The binder covered a largely hydrophobic face of the β-strands of PagL, the lipid A 3-O-deacylase of Jannaschia helgolandensis. Leucines, isoleucines and aromatic residues filled the middle of this surface, while charged residues and serines lay along its edges.

Target sequence: MLRISSRPGRLSGFRPLAIAVSAILALSNAAPAQELAFSLGVRETDGNRDAELYVRRMEDERALGLSLVYGAAITDAGAVWAGVGLAGRIETSSGWFVGGSFMPGAYSRGDGPDLGHTLQFRTDVEAGIQLGSSSQISIGLDHTSNGGLGDSNPGSNSIFLRYSVGLR

Starting binder, with 82 residues and three helices: MSAKGILEIFLSILETPLAETDDPQEKKALQMMADATRELIEIVEEAGDEKDEETSKKMMAAMKKANPLMAAEFKKAAEEDD

None of these binders was made or tested, so all structures and binding effects are computed predictions. Each trial placed one mutation in the best design so far, the incumbent.

## Trial 1: F74Y

Taken alone, the F74Y variant was predicted to bind less tightly than the starting design. In helix 3, Phe74 had lain against target Gly128, Ile129 and Ile137 through Ile139. Tyrosine found no lasting contact, and the binder shifted, perhaps because a hydroxyl was hard to accommodate on this nonpolar patch. Phe74 stayed.

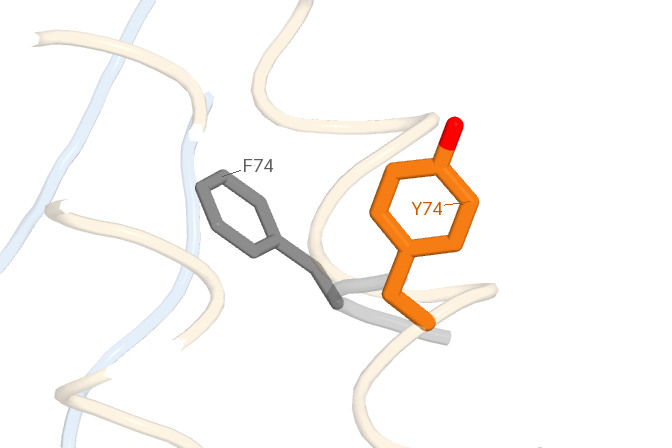
F74Y, with the old binder laid onto the new pose, the old side chain gray and the new one orange; target residues, blue in close-ups, are too distant to appear here. These views use one predicted model apiece and draw its polar contacts as dashes; the text goes by what most predictions agree on, which may be fewer bonds.

## Trial 2: A3K

With A3K, the complex was expected to form far more readily. Ala3, early in helix 1, had simply touched target Asp76. Lysine kept that contact and added a salt bridge, while binder Lys51 gave up its bridges to target Asp50 and Asp76. Both the complementary charge and the fit of the new side chain may have contributed. A3K was carried forward.

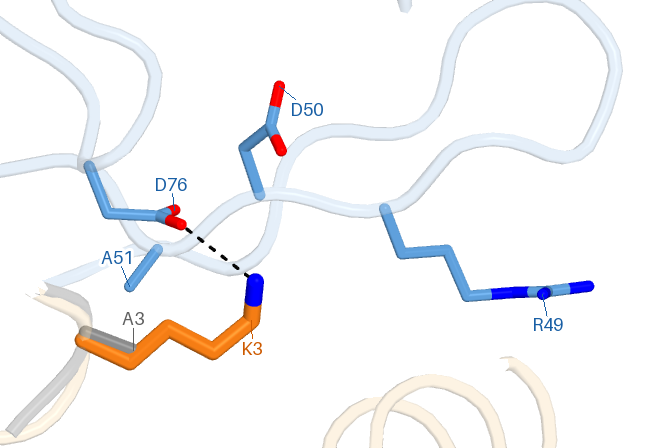
A3K beside target Arg49, Asp50, Ala51 and Asp76.

## Trial 3: N67M

The model suggested that N67M left affinity higher than before. Asn67, in helix 3, had touched target Ile139 and Ile159 and hydrogen-bonded to the backbone of Gly140. Methionine lost the bond but rested against all three residues. A flexible, nonpolar chain probably suited the space between two isoleucines better than an amide did. N67M joined A3K in the incumbent.

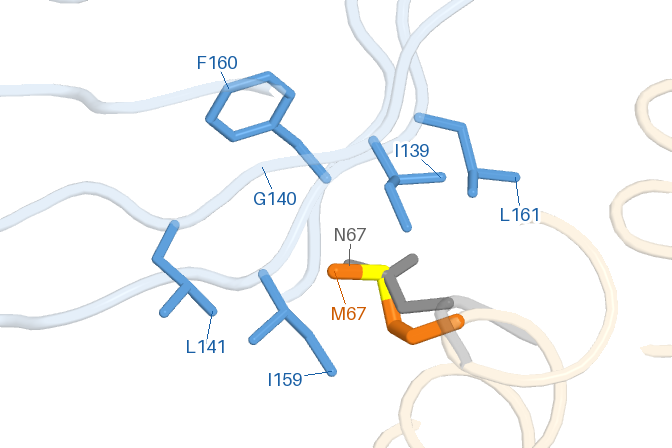
N67M among target Ile139, Gly140 and Ile159.

## Trial 4: F10Y

F10Y likely left complex formation about unchanged, according to the prediction. Phe10, in helix 1, had contacted target Phe38, Ser39, Leu40, Leu53 and Leu161. Tyrosine hydrogen-bonded to the backbones of Phe38 and Leu161 but no longer packed against Leu53 or Leu161. The polar gains may have merely offset the lost packing, and the incumbent stood.

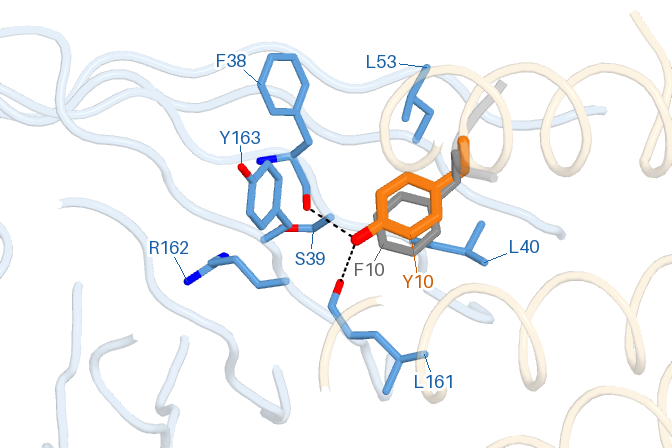
F10Y with target Phe38, Ser39, Leu40, Leu53 and Leu161.

## Trial 5: K3M

The K3M variant was predicted to bind far less tightly than the incumbent. Methionine touched target Asp50, Ala51 and Asp76 but could form no salt bridge, and binder Lys51 resumed its pairing with both aspartates. Helix 3 also lost contacts with target Val42, Ile137 and Gly140, so the cost may have extended beyond the missing charge. Lys3 was retained.

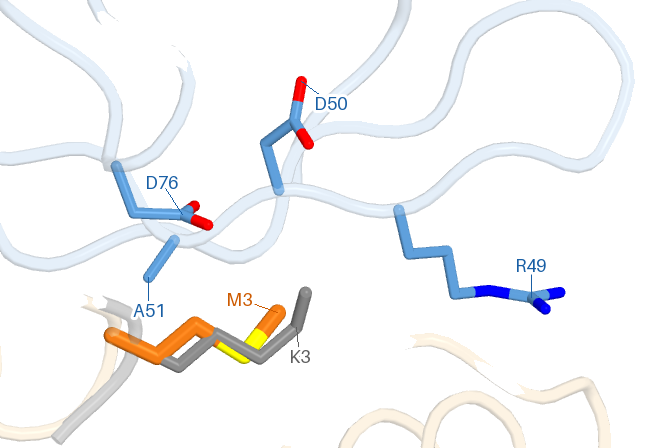
K3M near target Asp50, Ala51 and Asp76.

## Trial 6: M67L

After M67L, the modelled complex formed far less readily. Met67 had spanned target Ile139, Gly140 and Ile159, whereas leucine reached only Ile139. Since both side chains are hydrophobic, the difference probably lay in shape: leucine is branched and lacks the reach of methionine. The incumbent kept Met67.

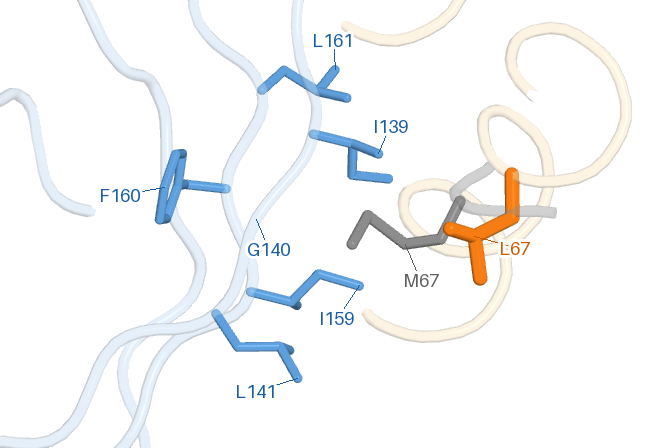
M67L with target Ile139, Gly140 and Ile159.

## Trial 7: A71L

The model suggested that A71L left affinity about where it was. Ala71, in helix 3, had only grazed target Trp96 and Ile139. Leucine settled against Ile139, but binder Phe74 lost its own contact with that residue. One hydrophobic contact seemed to have replaced another, and the mutation was not adopted.

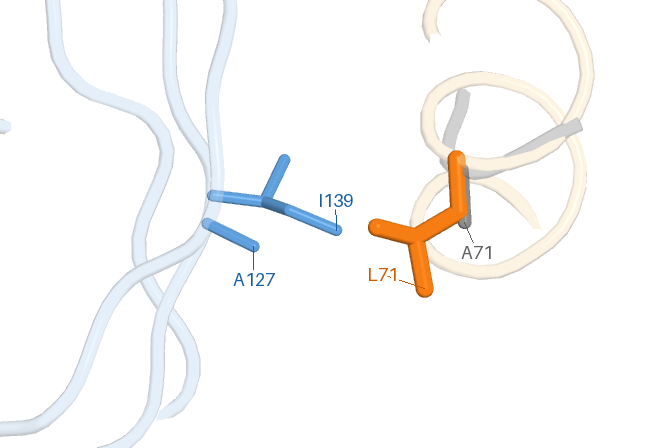
A71L beside target Ala127 and Ile139.

## Trial 8: D81N

D81N was predicted to favor complex formation. Asp81, at the end of helix 3, had made only glancing contact with Ser94 in a target loop. Asparagine lay against that serine and hydrogen-bonded to its backbone. Unlike a carboxylate, an amide can donate a hydrogen bond, which plausibly explained the gain. The incumbent now carried A3K, N67M and D81N.

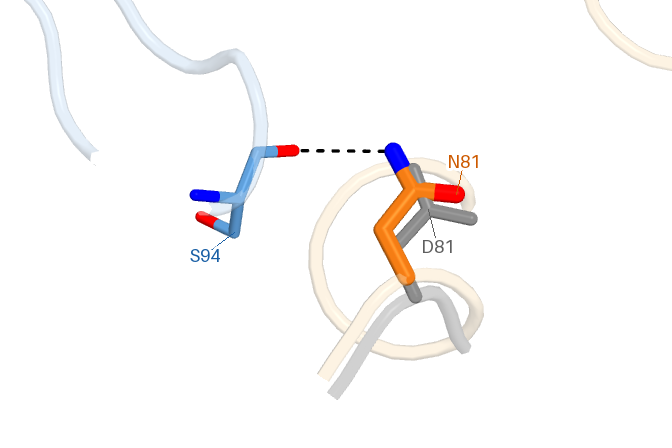
D81N next to target Ser94.

## Trial 9: L30F

On its own, L30F was expected to make binding much weaker. Leu30, in helix 2, had rested on target Ile137 and Tyr163, and phenylalanine added Leu131 to these. However, binder Asp23 and Glu26 lost their hydrogen bonds to target Gly132 and Ser135, and the binder's Lys3 salt bridge broke. The larger ring may have disturbed how the helices sat. Leu30 remained.

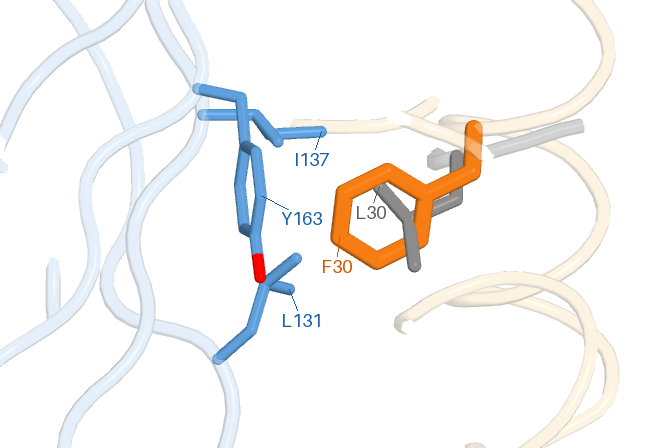
L30F among target Leu131, Ile137 and Tyr163.

## Trial 10: N81L

When the binder underwent N81L, its complex was predicted to form less readily. Leucine could not reproduce the asparagine's hydrogen bond to the backbone of target Ser94 and scarcely reached that residue. Together with the aspartate result, this suggested that the site rewarded a hydrogen-bond donor more than the mere removal of charge. Asn81 was kept.

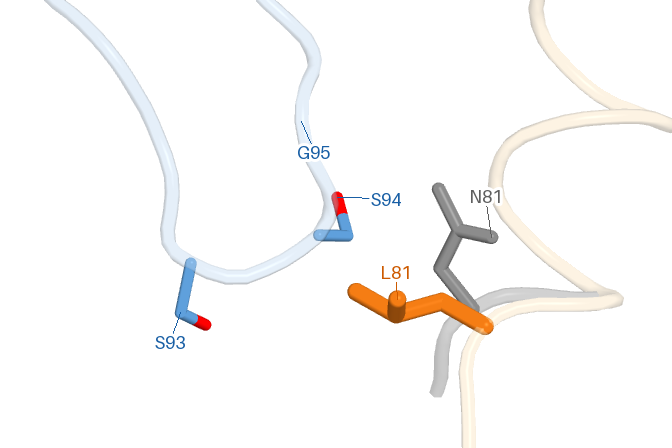
N81L beside target Ser93, Ser94 and Gly95.

## Trial 11: F10L

The model put affinity far lower after F10L. Of the phenylalanine's target partners, leucine held Leu40 and Leu53 but lost Phe38, Ser39 and Leu161. The binder shifted, and its Lys3 salt bridge disappeared. Because tyrosine had been tolerated, a broad aromatic ring was probably needed to span these strands. The incumbent was unchanged.

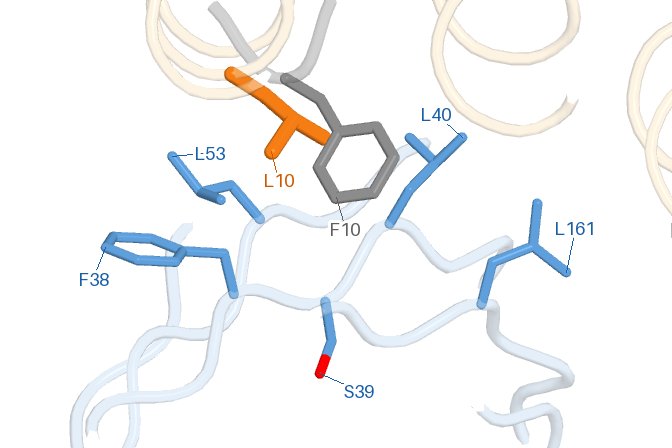
F10L with target Phe38, Ser39, Leu40, Leu53 and Leu161.

## Trial 12: A71P

A71P strongly disfavored complex formation in the prediction. Alanine had just brushed target Ile139, while proline met Trp96. Elsewhere, binder Thr37 and Met59 lost contact with target Leu40 and Val42. Proline lacks the backbone hydrogen that helical bonding requires, so it may have distorted helix 3. The mutation was discarded.

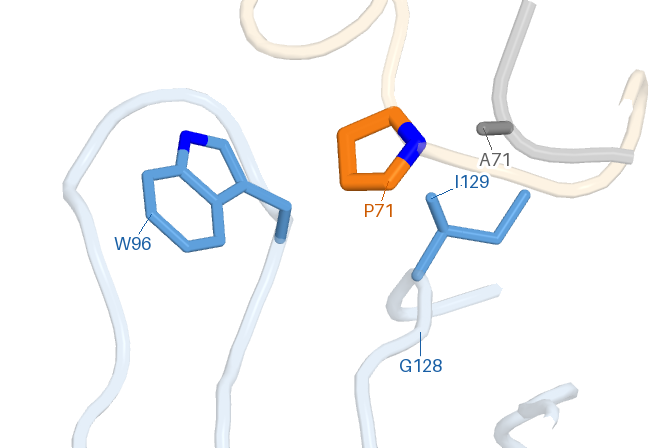
A71P near target Trp96, Gly128 and Ile129, with the old binder laid onto the new pose.

## Trial 13: K3Q

Taken alone, the K3Q variant was computed to bind less tightly than the incumbent. Glutamine still touched target Asp76, with a hydrogen bond in place of the salt bridge, and binder Ser56 lost its hydrogen bond to target Arg49. A neutral polar link to Asp76 apparently did not suffice to match lysine, which stayed.

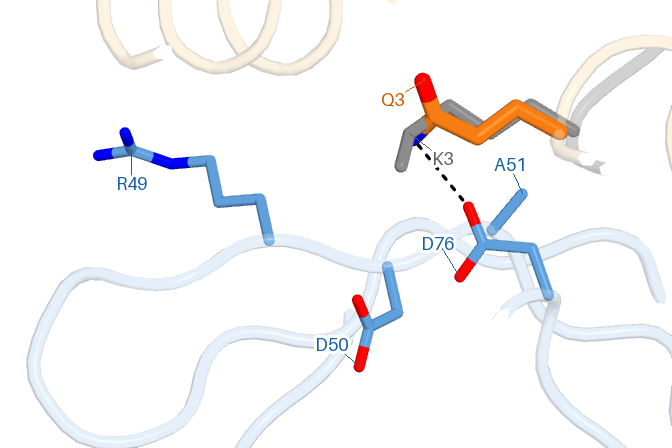
K3Q beside target Arg49, Asp50 and Asp76.

## Trial 14: F74Y

With F74Y, now made in the triple mutant, the complex was expected to form far less readily. This time tyrosine kept the phenylalanine's target contacts except Ala127, and it hydrogen-bonded to the backbone of Ser138. Binder Leu30 and Thr37, however, parted from target Ile137 and Leu40. The new bond may not have repaid the cost of accommodating a hydroxyl. Phe74 was retained.

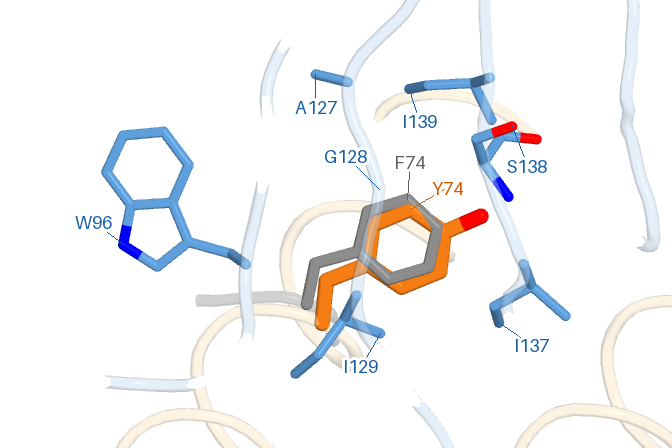
F74Y with target Ala127, Gly128, Ile129, Ile137, Ser138 and Ile139.

## Trial 15: K75E

The model suggested that K75E left affinity essentially as before. Lys75, in helix 3, had no persistent contact with the target, and glutamate only skimmed target Trp96. Reversing the charge probably mattered little because neither side chain had a close partner there. The incumbent stood.

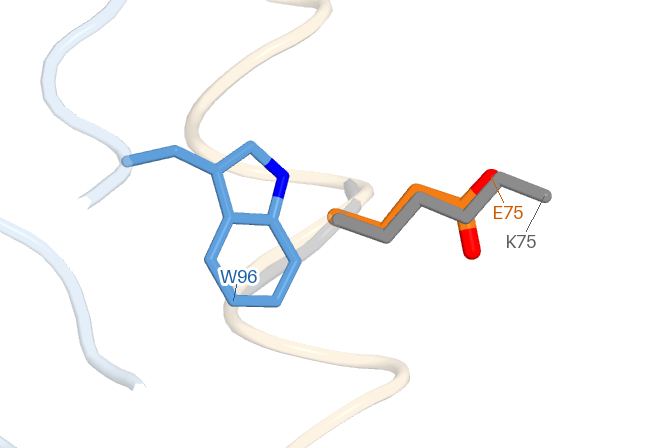
K75E near target Trp96.

## Trial 16: K3L

K3L was predicted to leave complex formation about unaffected. Leucine touched target Asp76 without a salt bridge, while binder Lys51 paired with target Asp50 and Asp76 and hydrogen-bonded to the backbone of Arg49. Lys51 may have compensated, but its bridges had also returned with methionine and glutamine, so the contacts did not fully explain why leucine was tolerated. Lys3 stayed.

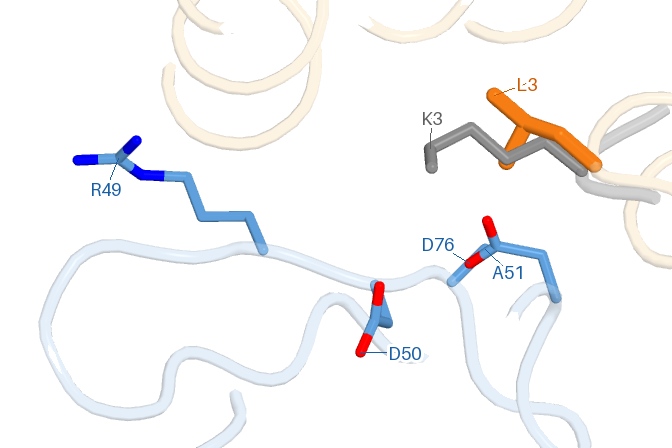
K3L beside target Arg49, Asp50, Ala51 and Asp76.

## Trial 17: I6W

The I6W variant was expected to bind far less tightly than the incumbent. Ile6, in helix 1, had nestled among target Ala51, Leu53, Thr75 and Asp76. Tryptophan left them for target Leu17 and Ile74. On the binder, Lys3 lost its salt bridge, and Leu7 and Ile9 came away from target Leu40 and Leu53. The indole was probably too bulky for the site, and Ile6 remained.

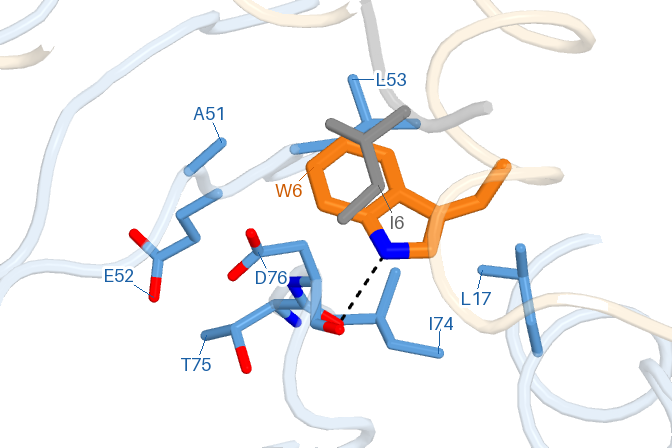
I6W among target Leu17, Ala51, Leu53, Ile74, Thr75 and Asp76.

## The final design and the target's preferences

The best design combined A3K, N67M and D81N. It was predicted to bind far better than the starting design, and its interface was modelled with confidence.

Final sequence: MSKKGILEIFLSILETPLAETDDPQEKKALQMMADATRELIEIVEEAGDEKDEETSKKMMAAMKKAMPLMAAEFKKAAEEND

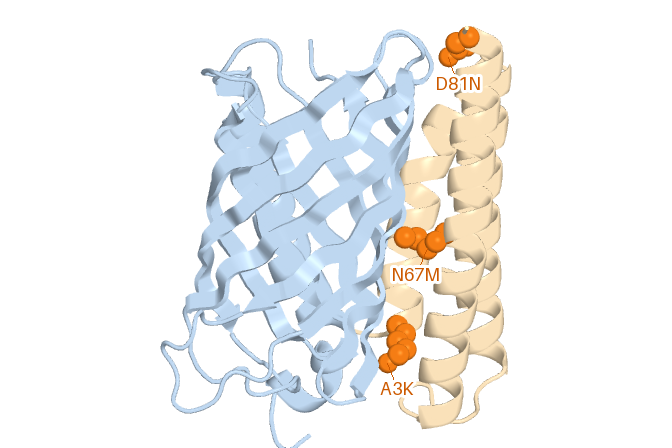
The whole final complex, with the target pale blue, the binder pale orange and the side chains that differ from the start as orange spheres.

The predictions favored a hydrophobic center closely fitted to the target's strands. On the binder, this meant an aromatic ring at position 10, phenylalanine at 74, the aliphatic Ile6 and Leu30, and a methionine at 67 reaching from target Ile139 to Ile159. Binder Met33, Met60 and Met63 also lay across this surface, though they were never varied.

At the edges, the predictions favored asparagine at binder position 81, bonded to the backbone of target Ser94, and lysine at position 3, paired with target Asp76, although leucine did about as well there. They gave no reward for leucine at 71 or glutamate at 75. The changes to avoid were large rings at 6 and 30, leucine at 10, 67 or 81, methionine or glutamine at 3, a hydroxyl on the ring at 74, and proline at 71 within helix 3.